# Side-chain swaps in a nanobody against a bacterial XRE family transcriptional regulator

Target, an XRE family transcriptional regulator: MKNFKGSMSMSEAVRRMVDDSGLPLKAIAAETGKGYTTLYRELDSEDDGAKIGVDTLPLLIRACCGDAPQEPPLPLVVLAARFGFRLVSDDVQPDKDDVRDECLDDGQALAAFHRAVREGKANPHTIEQMATELATEIAETSAAYASEWERQNRELQ

Starting nanobody: QVQLQESGGGLVQPGGSLRLSCAASGRTDNIYAMSWFRQAPGKEREFVAVALVILGETFYADSVQGRFTVSRDDAKNTVYLQMNSLKPEDTAVYYCAIILFDSSGRRTTYWGQGTQVTVSA

Co-folded model of the target and the binder:
Amino acid sequence: MKNFKGSMSMSEAVRRMVDDSGLPLKAIAAETGKGYTTLYRELDSEDDGAKIGVDTLPLLIRACCGDAPQEPPLPLVVLAARFGFRLVSDDVQPDKDDVRDECLDDGQALAAFHRAVREGKANPHTIEQMATELATEIAETSAAYASEWERQNRELQ
Amino acid sequence: QVQLQESGGGLVQPGGSLRLSCAASGRTDNIYAMSWFRQAPGKEREFVAVALVILGETFYADSVQGRFTVSRDDAKNTVYLQMNSLKPEDTAVYYCAIILFDSSGRRTTYWGQGTQVTVSA
Repeated sequence: MKNFKGSMSMSEAVRRMVDDSGLPLKAIAAETGKGYTTLYRELDSEDDGAKIGVDTLPLLIRACCGDAPQEPPLPLVVLAARFGFRLVSDDVQPDKDDVRDECLDDGQALAAFHRAVREGKANPHTIEQMATELATEIAETSAAYASEWERQNRELQ
Repeated sequence: QVQLQESGGGLVQPGGSLRLSCAASGRTDNIYAMSWFRQAPGKEREFVAVALVILGETFYADSVQGRFTVSRDDAKNTVYLQMNSLKPEDTAVYYCAIILFDSSGRRTTYWGQGTQVTVSA
């Protein structure tokens, strides 16, 4: 998982997500069922009197990013990083037909990561990106195994 | 996979009108929004208008509010942009964009190739 960028606030993370959605704020408000003026005030960095409710955040994420975004929504990244957690996707789809081919990819990625760490020349952000990519590859292998296991057990029944 | 085909651009005098079309083909079930963006030379792409498919509502950038109208023909999976009272500032390449959710709930945006609109005397 990528590191939290500087001291970005949760409000800034939400505003950035909305800005990157490709939809105007009025459309986001309509999709979430919030009034435009209410949402505008909640996202306004200069209005300390209006706060985004905790239950509004999932609605905003759905409207801006969907139910299963390919990249973690920025507000989740910021929140997780503040408490020292990383995000991994639950819905990882393998690219390979065979679990053993996924395992080979994992081994190559692990070796590259270890070599970079042992050489000690890459900056820490590069090392962390490699670690995040490796975690994703391992999750893909796990998903491939689970999918094949369920298919085999369903067919035998 | 969605293919977008824009049409209707051209040269027009100030105060004139144009109607842009964008036809979507391919896997077009679950379209969430159909929208228009534009990019003038040397500027960043900017939002123009959007039609939300399920809600049936439309929204516009402030700079075009009252002059442009977005509409849809659901039978043809086509979005239109009616542009009235055109100004030289509206000169840009206009892009159609479609946002959809796939069966797993992932949000994907498809872009058209763009159509040139030029407003000059």

The site on the target combines helical residues (S21, K26, A27, A30, E31 and R62 to C65) with loop residues (G22 to P24, G66 to A68 and Q70). Both chains are numbered sequentially, without an antibody numbering scheme.

All structures and binding effects here are model predictions, and experiments might show something different. Each step swaps nanobody residues in the baseline, the best design so far, and is compared with it.

## CDR1 and the surrounding contacts

Step 1 combines Y32A, L55T and F59Y. In CDR1, Y32 rests against target L23 and E31 and hydrogen-bonds to the backbone of A63. In CDR2, L55 touches target A30 and E31, while F59 covers K26, A27 and A30. The set is predicted to be damaging and is dropped. No reliable pose emerges, possibly because shrinking Y32 and L55 removes nonpolar surface along with the tyrosine's hydrogen bond.

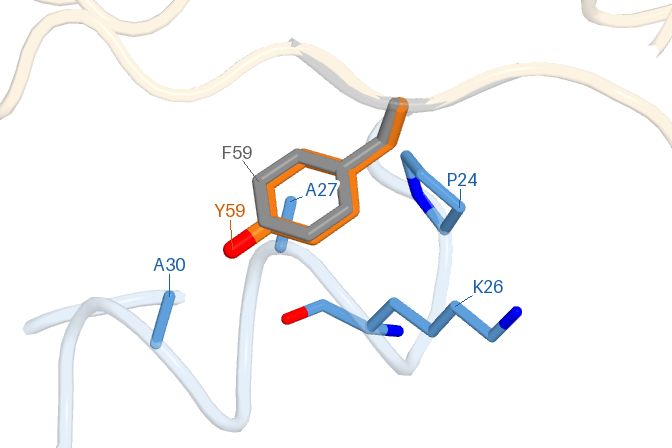
F59Y overlaid on the earlier pose near target P24, K26, A27 and A30, with the old side chain gray, the new one orange and target residues blue. Each close-up shows one of several predicted models, with close polar atoms joined by dashes; a bond that most other predictions lack is treated as absent in the text.

Step 2 makes Y32K, V50E and R107Q. Besides Y32, this alters V50, which sits on target P24, and CDR3's R107, which hydrogen-bonds to the target backbone at S21 and C64 and lies against C64 and C65. The prediction is again damaging, and the baseline stands. The variant cannot be placed confidently. Glutamate may suit the nonpolar proline ring poorly, and glutamine lacks arginine's reach.

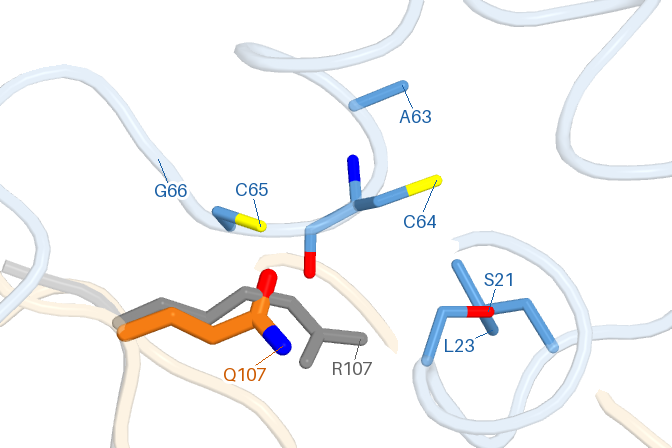
R107Q overlaid on the earlier pose, with target S21, L23 and A63 to G66.

## CDR2 and CDR3 at either side of the site

Step 3 introduces I54R, L55I and E57K in CDR2. I54 has no stable contact, L55 meets target A30 and E31, and E57 only grazes A30. Together they are predicted to be strongly advantageous, and all three enter the baseline. R54 forms a salt bridge with target E31 and a hydrogen bond to its backbone. I55 keeps the A30 contact, and K57 remains marginal. The new charge pair is the likeliest explanation, though no swap is tested alone.

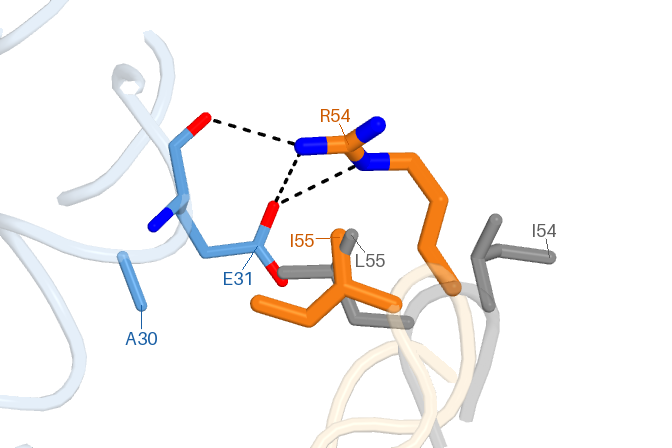
L55I and I54R beside target A30 and E31.

Step 4 applies K57L, R106E and R107S. K57 brushes target A30, R106 lies against Q70, and R107 bonds to the backbone of S21 and C64. A severely damaging effect is predicted, so none is kept. There is no dependable pose. Serine is probably too short to replace R107's hydrogen bonds, and the loss of three positive charges may also matter.

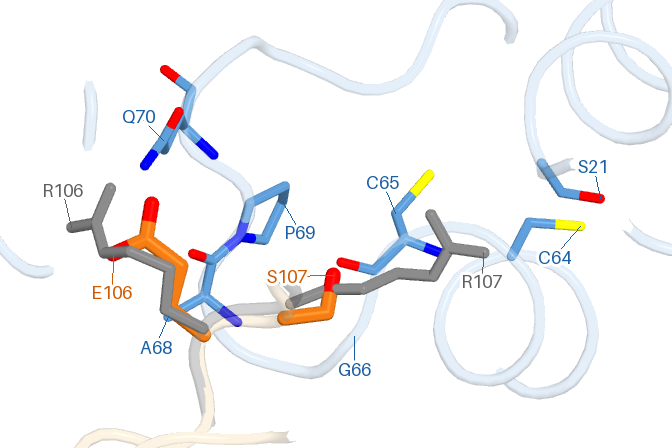
R107S and R106E overlaid on the earlier pose, near target S21, C64 to G66 and A68 to Q70.

Step 5 tests V50R, L52D and I99L, whose original residues touch target P24, A27 and E31, and L23, respectively. This variant is predicted to be highly damaging and is discarded. Its placement is uncertain, but it would put charges against a largely nonpolar patch, with D52 also near the like-charged target E31.

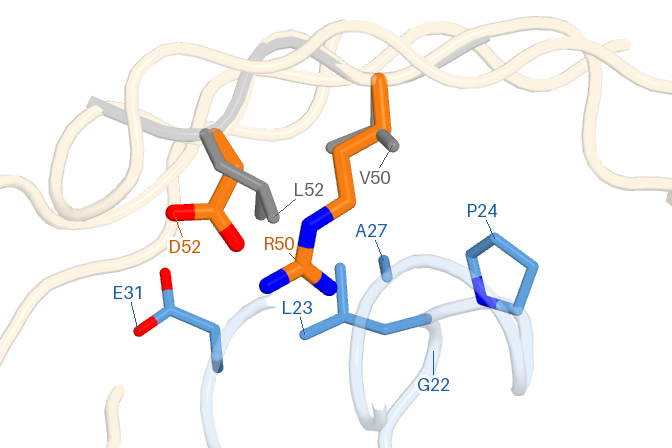
V50R and L52D overlaid on the earlier pose, with target G22, L23, P24, A27 and E31.

## Along CDR3

Step 6 is the single swap D102G, at a position with no lasting target contact. It is predicted to be damaging, and aspartate stays. G102 makes no stable contact either, so the contacts do not explain the result. Glycine might loosen a loop shape that aspartate supports.

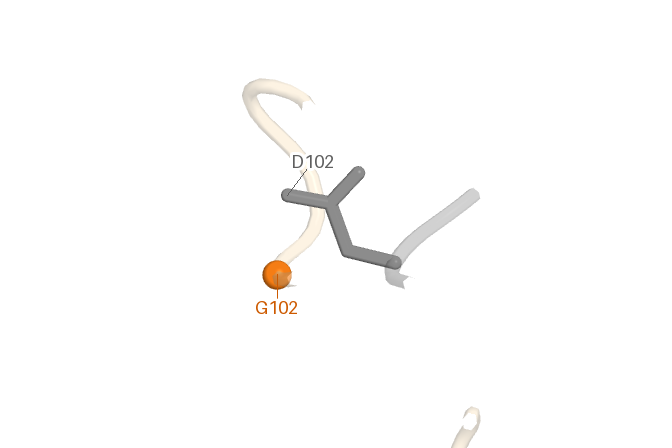
D102G, with no target residue close enough to be drawn.

Step 7 joins I99F, S104A and R106K. I99 leans on target L23, S104 skims A68, and R106 meets Q70. The combination is predicted to be very damaging and is set aside. No trustworthy pose is obtained. Two swaps are conservative, which casts suspicion on the bulky ring at 99 without proving it responsible.

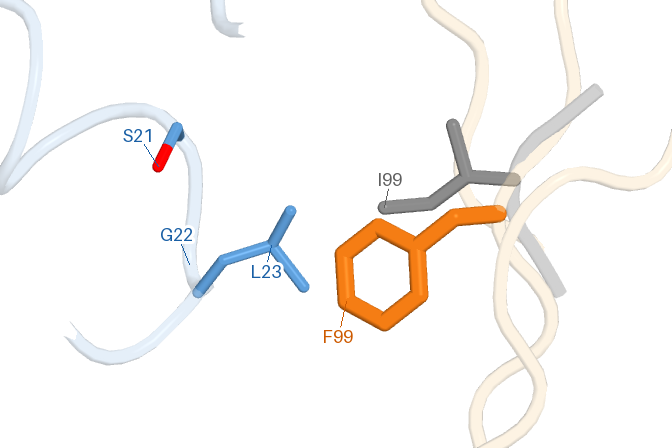
I99F near target S21, G22 and L23.

Step 8 brings in L52K, F101Q and R106T. L52 contacts target A27 and E31, F101 lies over G66, and R106 touches Q70. Predicted to be severely damaging, the set leaves the baseline unchanged. The complex is not modelled with confidence. Lysine could in principle pair with target E31, but giving up nonpolar packing at 52 and 101 may cost more.

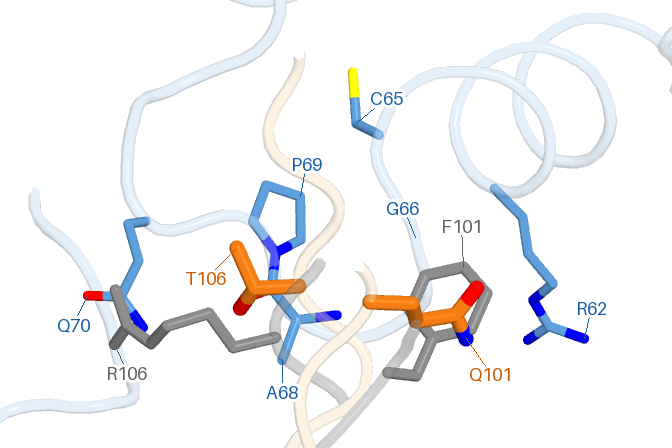
R106T and F101Q with target R62, C65, G66 and A68 to Q70.

Step 9 combines G56N in CDR2 with S104G and T109D in CDR3. G56 and T109 have no steady contacts, and S104 only just reaches target A68. The result is predicted to be advantageous, and all three are carried forward. The new residues engage the target no more than the old ones, but F101 gains contact with target C65, and R106 with A68. The benefit may be indirect, perhaps through glycine letting CDR3 settle differently.

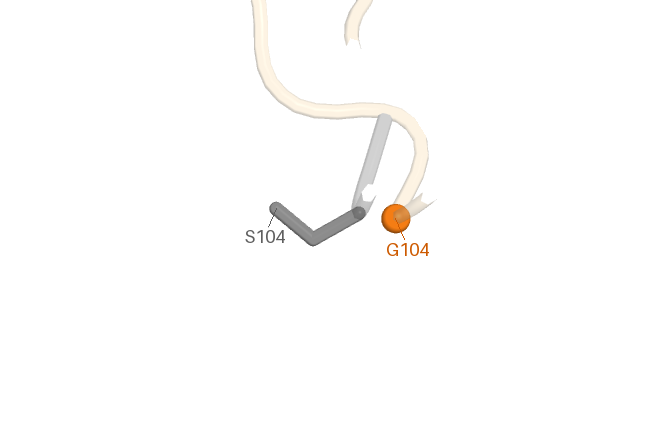
S104G, with no target residue near enough to be shown.

## The target surface from S21 to E31 and its neighbours

Step 10 installs L52F, I55Y and I99Y, where the baseline touches target A27, A30 and L23, respectively. These swaps are predicted to be strongly damaging and are not retained. No convincing pose results. Three rigid rings may crowd a surface that accommodates smaller aliphatic side chains.

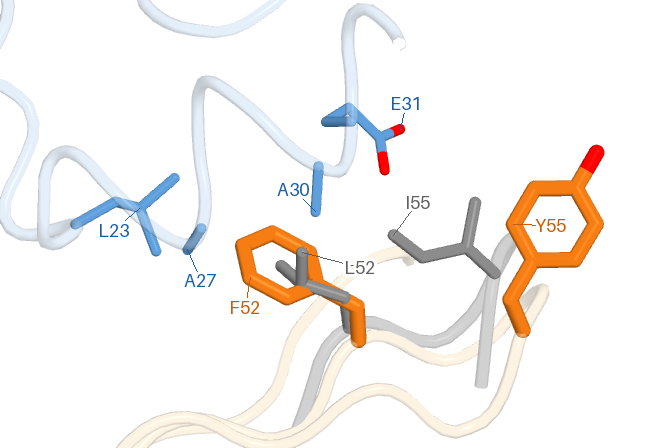
L52F and I55Y overlaid on the earlier pose, with target L23, A27, A30 and E31.

Step 11 makes Y32N, L52Y and I55H. Y32 lies against target L23, E31 and A63 and bonds to the A63 backbone, while L52 and I55 cover A27 and A30. Here the prediction is highly damaging, and the baseline holds. The binding geometry is unresolved. Asparagine probably cannot span the distance tyrosine does, and rings at 52 and 55 may again fit poorly.

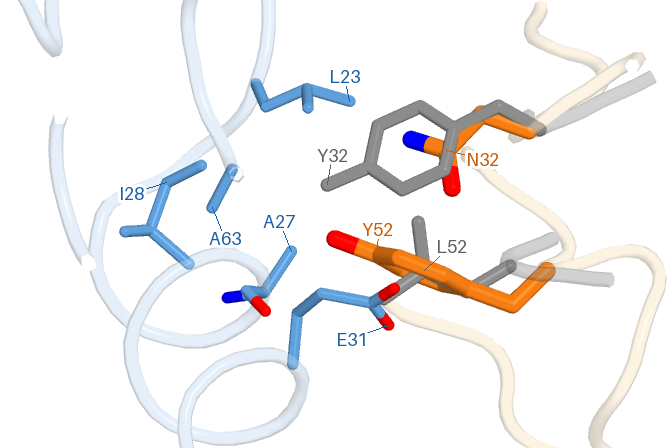
L52Y and Y32N overlaid on the earlier pose, with target L23, A27, I28, E31 and A63.

Step 12 tries V50S, G104R and R107Y. V50 rests on target P24, G104 grazes A68, and R107 bonds to the backbone of S21 and C64. The trio is predicted to be very damaging and is left behind. Without a reliable pose the cause is open, although tyrosine cannot reproduce arginine's array of hydrogen-bond donors and serine offers the proline little nonpolar surface.

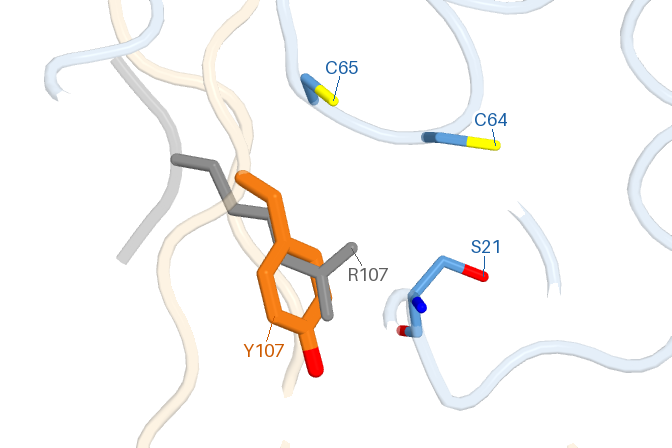
R107Y overlaid on the earlier pose, near target S21, C64 and C65.

Step 13 combines Y32R, V50A and L52M. Y32 contacts target L23, E31 and A63, V50 contacts P24, and L52 contacts A27. The net effect is predicted to be damaging, so the baseline is kept. R32 forms a salt bridge with target E31 and retains the A63 hydrogen bond, while M52 reaches L23, A27 and E31. However, R32 no longer touches target L23, A50 loses P24, and F101 loses C65. The lost packing may outweigh the additions.

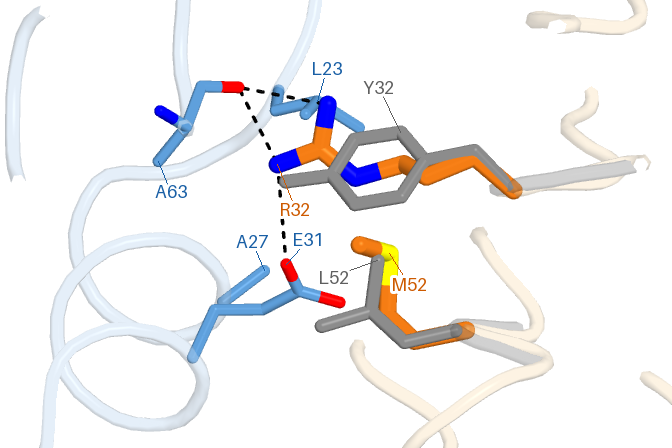
Y32R and L52M with target L23, A27, E31 and A63.

Step 14 applies V50P, R54K and R106L. V50 meets target P24, R54 holds E31 by a salt bridge and a backbone hydrogen bond, and R106 touches A68 and Q70. A severely damaging outcome is predicted, and the swaps are dropped. No pose is dependable. Proline may distort the nanobody's strand, and lysine keeps the charge at 54 but may not manage both of arginine's interactions.

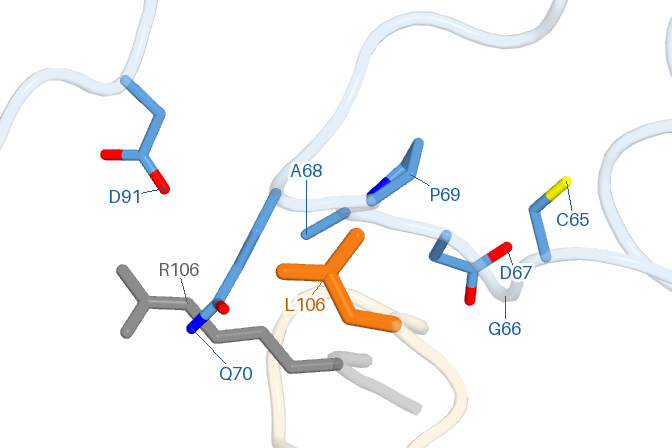
R106L overlaid on the earlier pose, with target C65 to Q70 and D91.

Step 15 makes L52M alone, replacing a leucine that touches target A27. This swap is predicted to be advantageous and joins the baseline. M52 extends across target L23, A27 and E31, although R106 loses its contact with A68. A flexible, unbranched nonpolar chain seems to follow this surface better than leucine. The result also suggests that the damage in step 13 comes from Y32R, V50A or both.

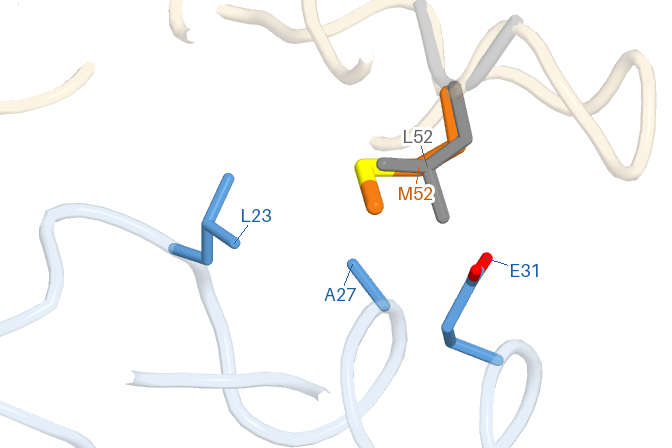
L52M beside target L23, A27 and E31.

## The target stretch from A63 to Q70

Step 16 combines Y32S, G105Y and R106P. Y32 touches target E31 and A63 and bonds to the latter's backbone, G105 forms backbone-to-backbone hydrogen bonds with D67 and A68, and R106 lies on Q70. The set is predicted to be strongly damaging and is not adopted. S32 has no stable contact, Y105 merely brushes target A68, and P106 still meets Q70. Losing the hydrogen bonds at 32 and 105 is a likely cause, with either tyrosine or the adjacent proline perhaps disturbing the backbone pairing.

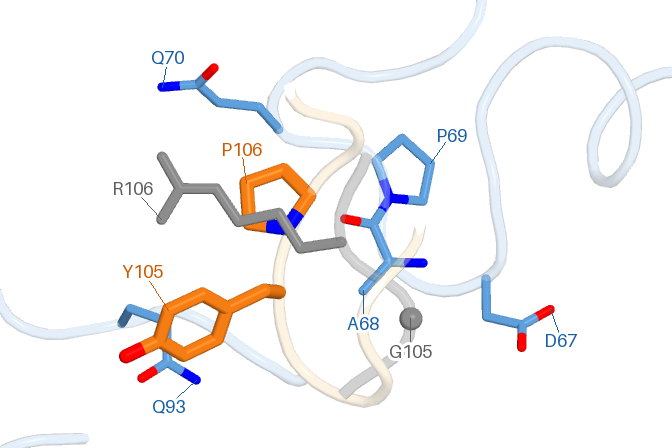
R106P and G105Y with target D67 to Q70 and Q93.

## The resulting interface

The best design is the baseline from step 15: QVQLQESGGGLVQPGGSLRLSCAASGRTDNIYAMSWFRQAPGKEREFVAVAMVRINKTFYADSVQGRFTVSRDDAKNTVYLQMNSLKPEDTAVYYCAIILFDSGGRRTDYWGQGTQVTVSA

It carries L52M, I54R, L55I, G56N, E57K, S104G and T109D. Its interface is modelled confidently, and it is predicted to be far better than the starting nanobody.

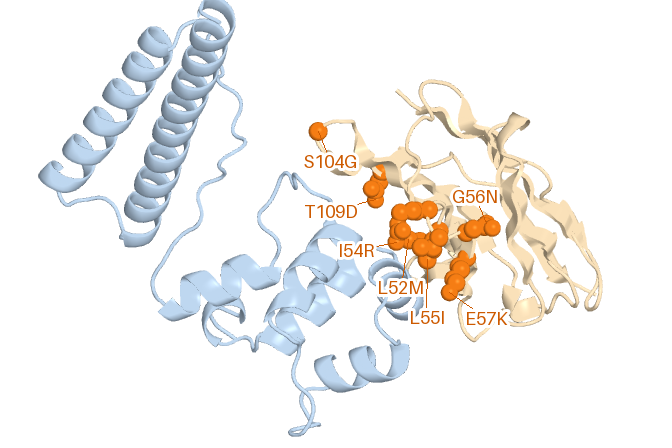
The whole final complex, with the target pale blue, the nanobody pale orange and side chains that differ from the start as orange spheres.

The predictions favor nonpolar coverage of the target from G22 to A30. Framework F37 and F47 meet target G22 and P24, V50 and I99 cover P24 and L23, and I55 and F59 cover the helix around A30. Methionine at nanobody position 52 is the only gain shown in isolation.

Around this patch, the predictions favor arginine at 54 to pair with target E31, and tyrosine at 32 to combine packing with a hydrogen bond to target A63. In CDR3, they favor F101 over target C65 and G66, glycine at 105 for backbone pairing with D67 and A68, R106 against Q70, and R107 to reach the backbone of S21 and C64. D102 is worth keeping despite its lack of target contact.

The predictions disfavor designs with charges at 50 or 52, rings at 52, 55 or 99, or short side chains at 32 or 107. Because those swaps all come in groups, these cautions apply most firmly to the combinations tried.